Engineer: How does a small protein grip an exposed strand edge, which offers backbone hydrogen bonds, beside a helix bearing both greasy and charged side chains? That is the problem on the acyl-CoA thioester hydrolase YbgC from Pseudomonadota.

The target sequence is MTIVARNAFPVTQYRVIFGDTDAGGIVYHPRYLELAERGRNEIMRHLGLDVGHLFAKENYGLALRSCEMKFHTPALFDDLLTIQSSLGKLKAASSTWITKIKRGPVEICTVTAEIICMDRIRHQPALFPAHVMAAFQAADTIKTNPVAEVTS

The starting minibinder is RLIREENFILGDRLVRIAMEDDDDDDDDDERKLKATVEVDGDVYEFDLESDDDYLVVKPAEGGFINAPNWVMDLIISFFFRYIR

Analyst: Binder residues 53 to 59 run along the target's strand, pairing with Cys67, Met69 and Phe71, while a binder helix lies against the target's Leu64, His29 and Pro30. All structures and outcomes here are computed, not measured, with each mutation's effect inferred from how a predictive model scores the interface.

Engineer: What does N66H do, in the loop before that helix?

Analyst: The modelled interaction gets stronger, and this becomes the baseline. Asn66 only grazes the target, whereas histidine rests against the target's Ile116 and Met118. Its flat ring probably covers that nonpolar patch better than a small amide.

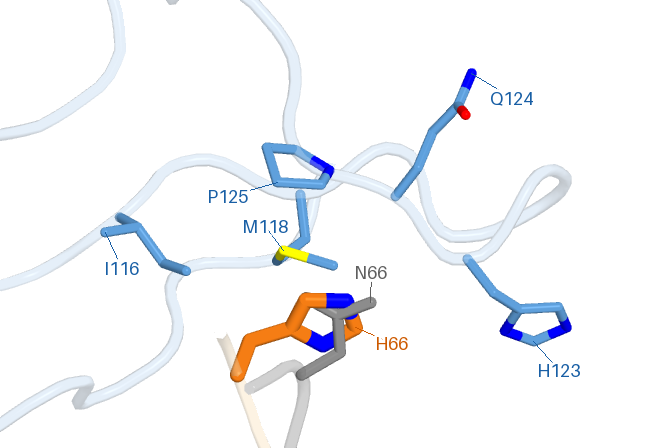
N66H near the target's Ile116 and Met118, with the old side chain gray, the new one orange and target residues blue. Each close-up shows one of several predicted models, with close polar atoms joined by dashes; only those that persist from model to model count as bonds in the text.

Engineer: And V57I in the strand, with M72F in the helix?

Analyst: The pair ranks higher and is kept. Ile57 meets the target's Cys67 just as valine does. Phe72 adds the target's Arg65 to methionine's contacts with Leu64 and Ser66. A broad ring may suit this stretch of strand, though the round cannot separate the two mutations.

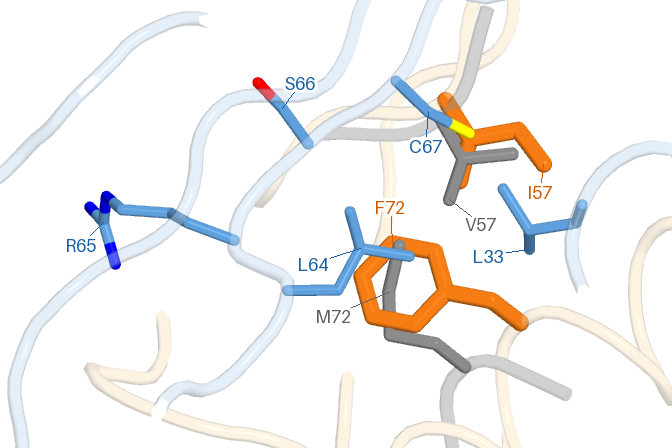
M72F and V57I with the target's Leu33 and Leu64 through Cys67.

Engineer: What about L55Y in the strand?

Analyst: It is far inferior by the score, so Leu55 stays. Both residues make the same backbone hydrogen bond to the target's Met69, so the contacts don't explain the drop. Tyrosine may simply be too bulky or polar here.

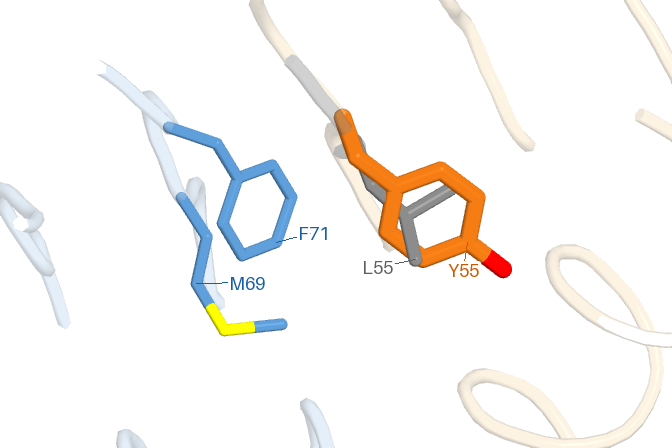
L55Y beside the target's Met69 and Phe71.

Engineer: Suppose D53N and P59I go in, at opposite ends of the strand?

Analyst: That ranks lower and is dropped. The binder adopts a different pose: Asn53 lacks aspartate's backbone bond to the target's Phe71, and position 59 moves from the target's Arg65 to Cys67 and Met69. The strand pairing appears to have slipped.

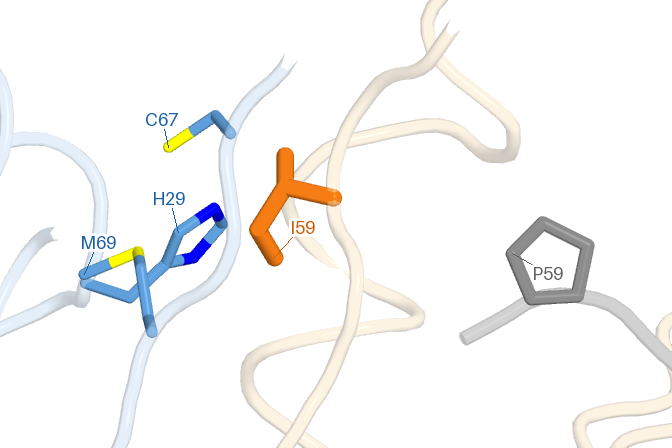
P59I with the target's His29, Cys67 and Met69, the old binder laid onto the new pose.

Engineer: And D53N with D73L in the helix?

Analyst: This design is superior by the score and becomes the baseline. Asn53 keeps the backbone bond to the target's Phe71. Asp73 touches only the target's Pro30, while leucine also reaches Leu33 and Glu34. Replacing an acid with a hydrophobe beside that glutamate plausibly helps, although D73L is not tested alone.

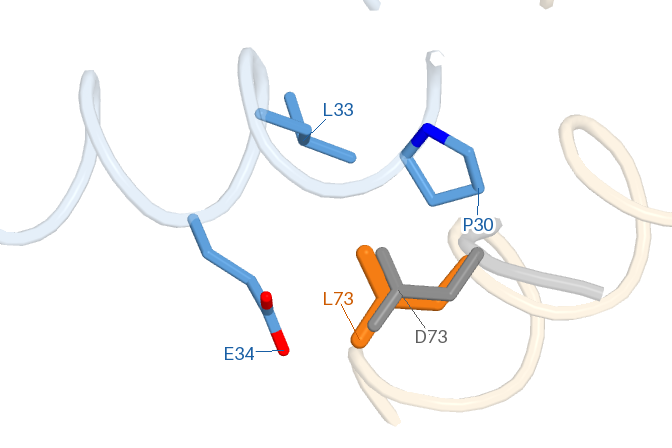
D73L against the target's Pro30, Leu33 and Glu34.

Engineer: How do N53I and I57L fare?

Analyst: The modelled interaction weakens, and neither is kept. Both positions retain their backbone bonds, but the binder's Ile76 loses the target's Leu33, and its Asn69 trades a hydrogen bond with the target's Leu64 for one with Glu37. New backbone bonds from the binder's loop evidently don't compensate, and the cause remains unclear.

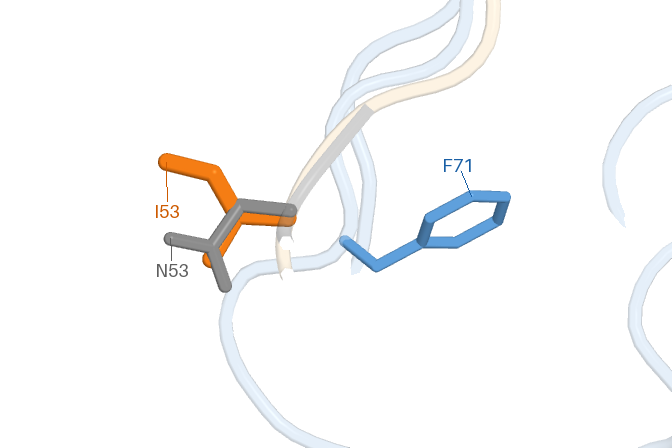
N53I beside the target's Phe71.

Engineer: What happens with L55F, K58N, L73F and F80L together?

Analyst: They rank far lower, leaving the baseline unchanged. Phe55 gains contact with the target's Phe71 as Leu80 loses it, and Asn58, like lysine, hardly engages. Phe73 gives up the target's Leu33, and the binder's Ile76 loses both His29 and Leu33. The helix seems less well seated, but no single mutation can be blamed.

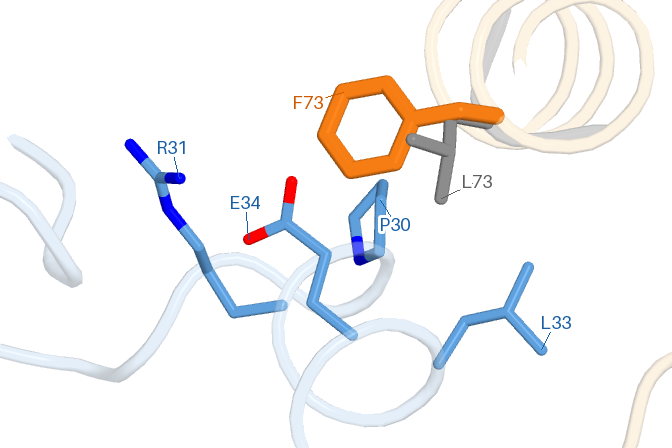
L73F with the target's Pro30, Arg31, Leu33 and Glu34.

Engineer: And F72Y with I76V, both in the helix?

Analyst: The score is about level, so the baseline stands. Tyr72 hydrogen-bonds to the backbone of the target's Leu64 and Arg65 but no longer leans on Ser66. The shorter Val76 misses the target's Leu33. Both may be tolerated, or a gain may offset a loss.

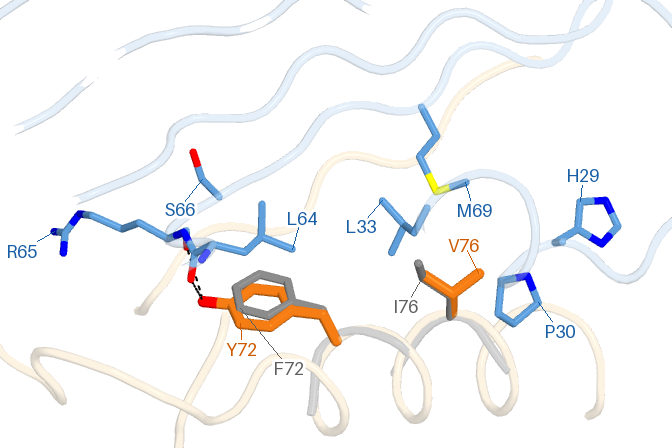
F72Y and I76V among the target's His29, Pro30, Leu33, Leu64 through Ser66, and Met69.

Engineer: Does V56T in the strand change anything?

Analyst: It ranks about the same and is not adopted. Valine lies against the target's Glu68, which threonine merely brushes, suggesting that this small contact contributes little.

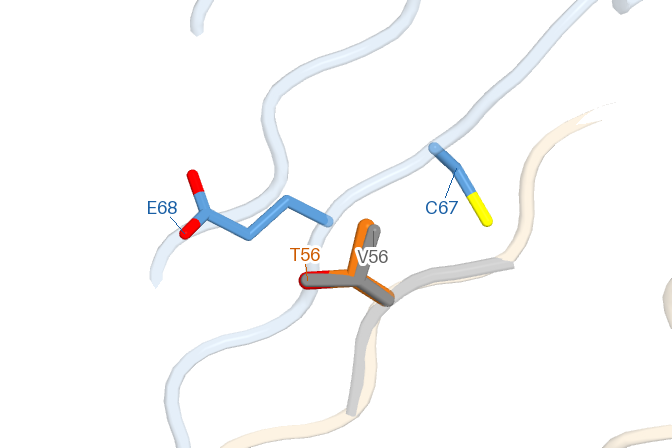
V56T beside the target's Cys67 and Glu68.

Engineer: What about I57F with F72L?

Analyst: The result is far inferior by the score and is discarded. In the baseline, Ile57 and Phe72 together cover the target's Leu64 through Cys67. With both changed, the prediction cannot place the binder reliably, so there are no new contacts to interpret.

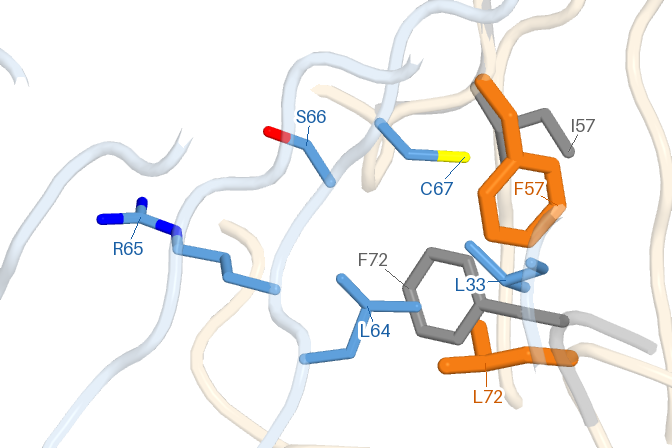
F72L and I57F with the target's Leu33 and Leu64 through Cys67.

Engineer: And P59E at the strand's end?

Analyst: The ranking hardly moves, so proline stays. Glutamate keeps the contact with the target's Arg65 and adds a backbone hydrogen bond to it, which proline, lacking an amide hydrogen, cannot donate. An extra bond does not guarantee a better prediction.

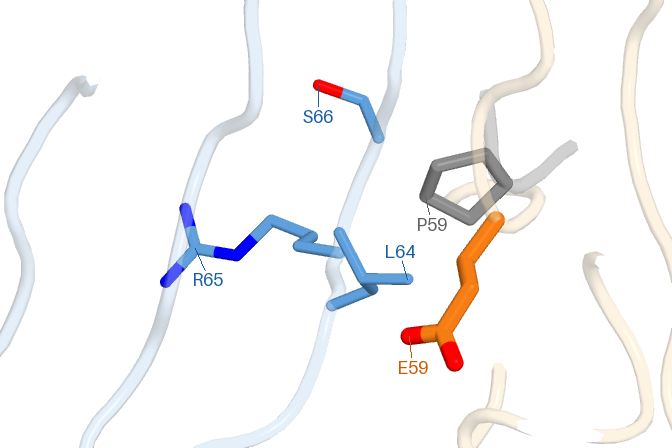
P59E next to the target's Leu64, Arg65 and Ser66.

Engineer: How about L73T with F80L?

Analyst: The modelled interaction gets much weaker, and the baseline holds. Thr73 retains only the target's Pro30, losing Leu33 and Glu34. Leu80 keeps the target's His29 but loses Phe71. Both shrink the helix's nonpolar face, a likely cost, though their shares are unknown.

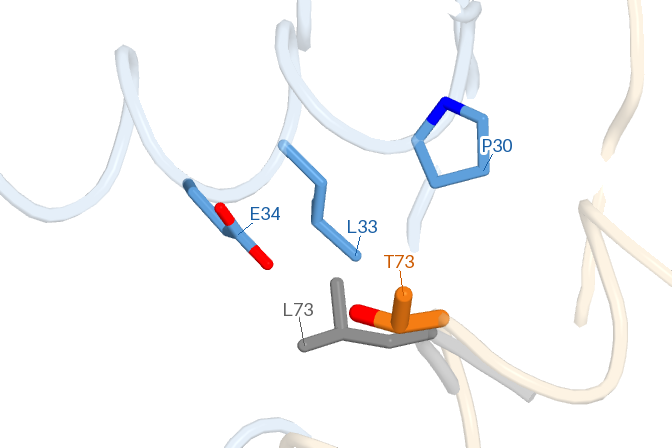
L73T facing the target's Pro30, Leu33 and Glu34.

Engineer: What does F72L do alone?

Analyst: It ranks far lower, so Phe72 remains. Leucine touches the target's Leu64 but not Arg65 or Ser66, and the binder's Ile76 comes away from the target's His29, Leu33 and Met69. The ring therefore seems to help seat the whole helix, which fits tyrosine being tolerated.

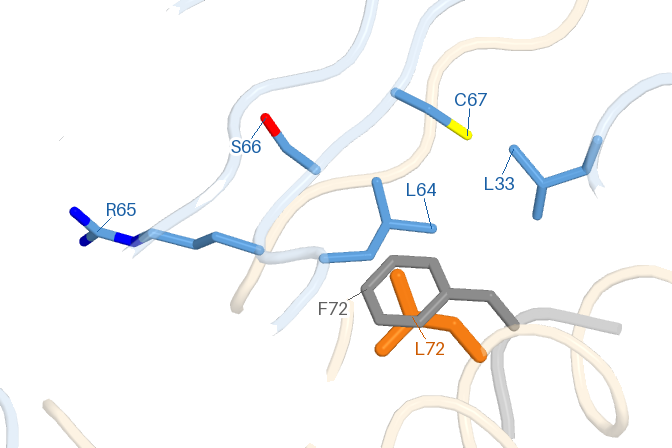
F72L with the target's Leu33 and Leu64 through Cys67.

Engineer: And V56R and P59L in the strand, with F64L and I65D in the loop?

Analyst: The modelled interaction strengthens, and all four enter the baseline. Arg56 lies against the target's Glu68 as valine does, now with a complementary charge, and the binder's Tyr54 gains a hydrogen bond to that glutamate. Leu59 adds a backbone bond to the target's Arg65, though the same bond brings no gain with Glu59. Binder position 64 has no lasting contact either way, and Asp65 gives up isoleucine's contacts with the target's Met118 and Pro125. Better pairing around Glu68 is a plausible explanation, but nothing isolates it.

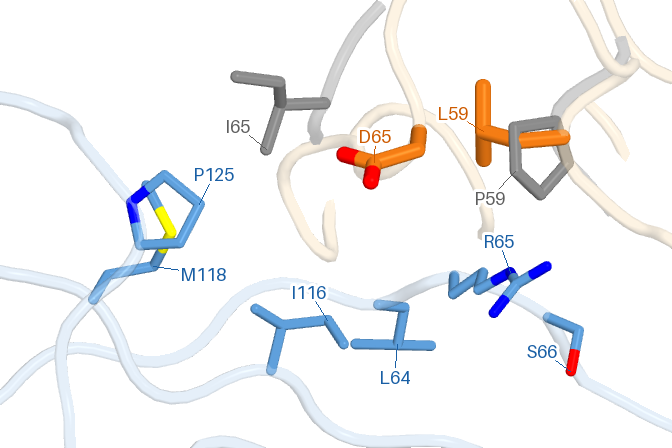
I65D and P59L near the target's Leu64 through Ser66, Ile116, Met118 and Pro125.

Engineer: What follows from E30V and Y54S?

Analyst: They are roughly equal to the baseline by the score and are left out. Binder loop position 30 makes no consistent target contact. Ser54 still touches the target's Lys70 but loses tyrosine's packing and hydrogen bond with Glu68, so those appear dispensable.

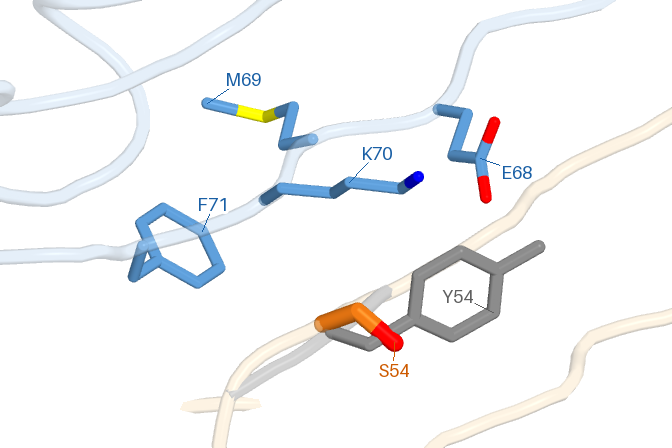
Y54S beside the target's Glu68 through Phe71.

Engineer: And L48V with S77H?

Analyst: The modelled interaction is essentially unchanged, and neither is carried forward. Binder position 48, on another strand, makes no regular target contact. In the helix, His77 keeps serine's hydrogen bond to the target's Tyr28 and also rests against it, without evident benefit.

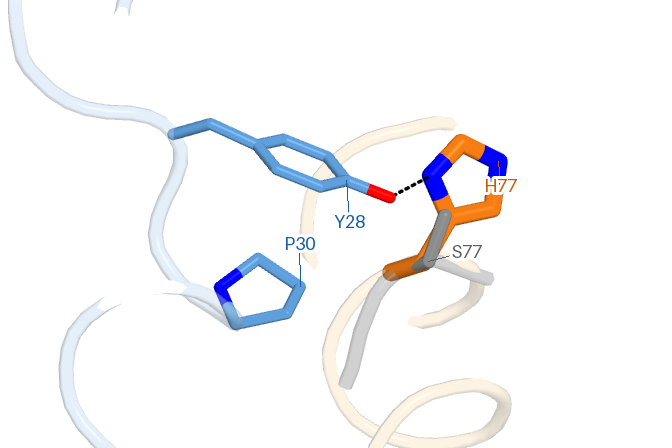
S77H near the target's Tyr28 and Pro30.

Engineer: Which design is best overall?

Analyst: The one carrying D53N, V56R, V57I, P59L, F64L, I65D, N66H, M72F and D73L. It ranks far above the start, with a confidently predicted interface.

Its sequence is RLIREENFILGDRLVRIAMEDDDDDDDDDERKLKATVEVDGDVYEFDLESDDNYLRIKLAEGGLDHAPNWVFLLIISFFFRYIR

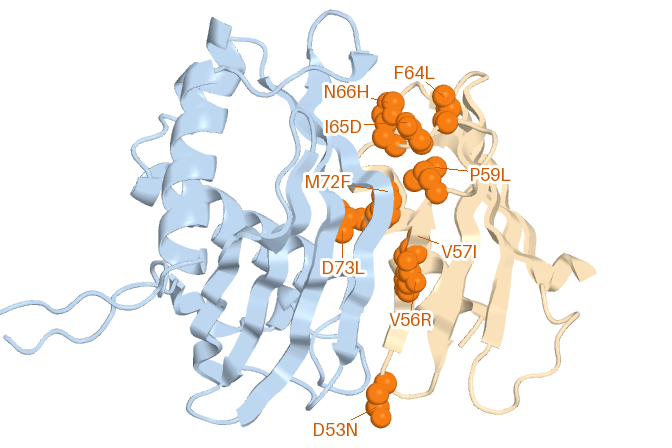
The final complex, with the target pale blue, the binder pale orange and side chains that differ from the start as orange spheres.

Engineer: So what does this target want from a binder?

Analyst: The predictions favor a strand paired in register, with binder positions 53, 55, 57 and 59 bonding to the backbone of the target's Phe71, Met69, Cys67 and Arg65. They favor leucine at 55 and histidine at loop position 66, near the target's Met118. The best design also has isoleucine at 57 and arginine at 56, facing the target's Glu68, though neither is tested alone.

On the helix, they favor an aromatic ring at 72 over the target's Leu64 through Ser66. The best arrangement adds Leu73 and Ile76 against the target's Pro30 and Leu33, and Phe80 against its His29 and Phe71. Positions 54 and 77 look more forgiving. The predictions argue against tyrosine at 55, leucine at 72, shrinking 73 and 80 together, and combinations that shift the strand's register.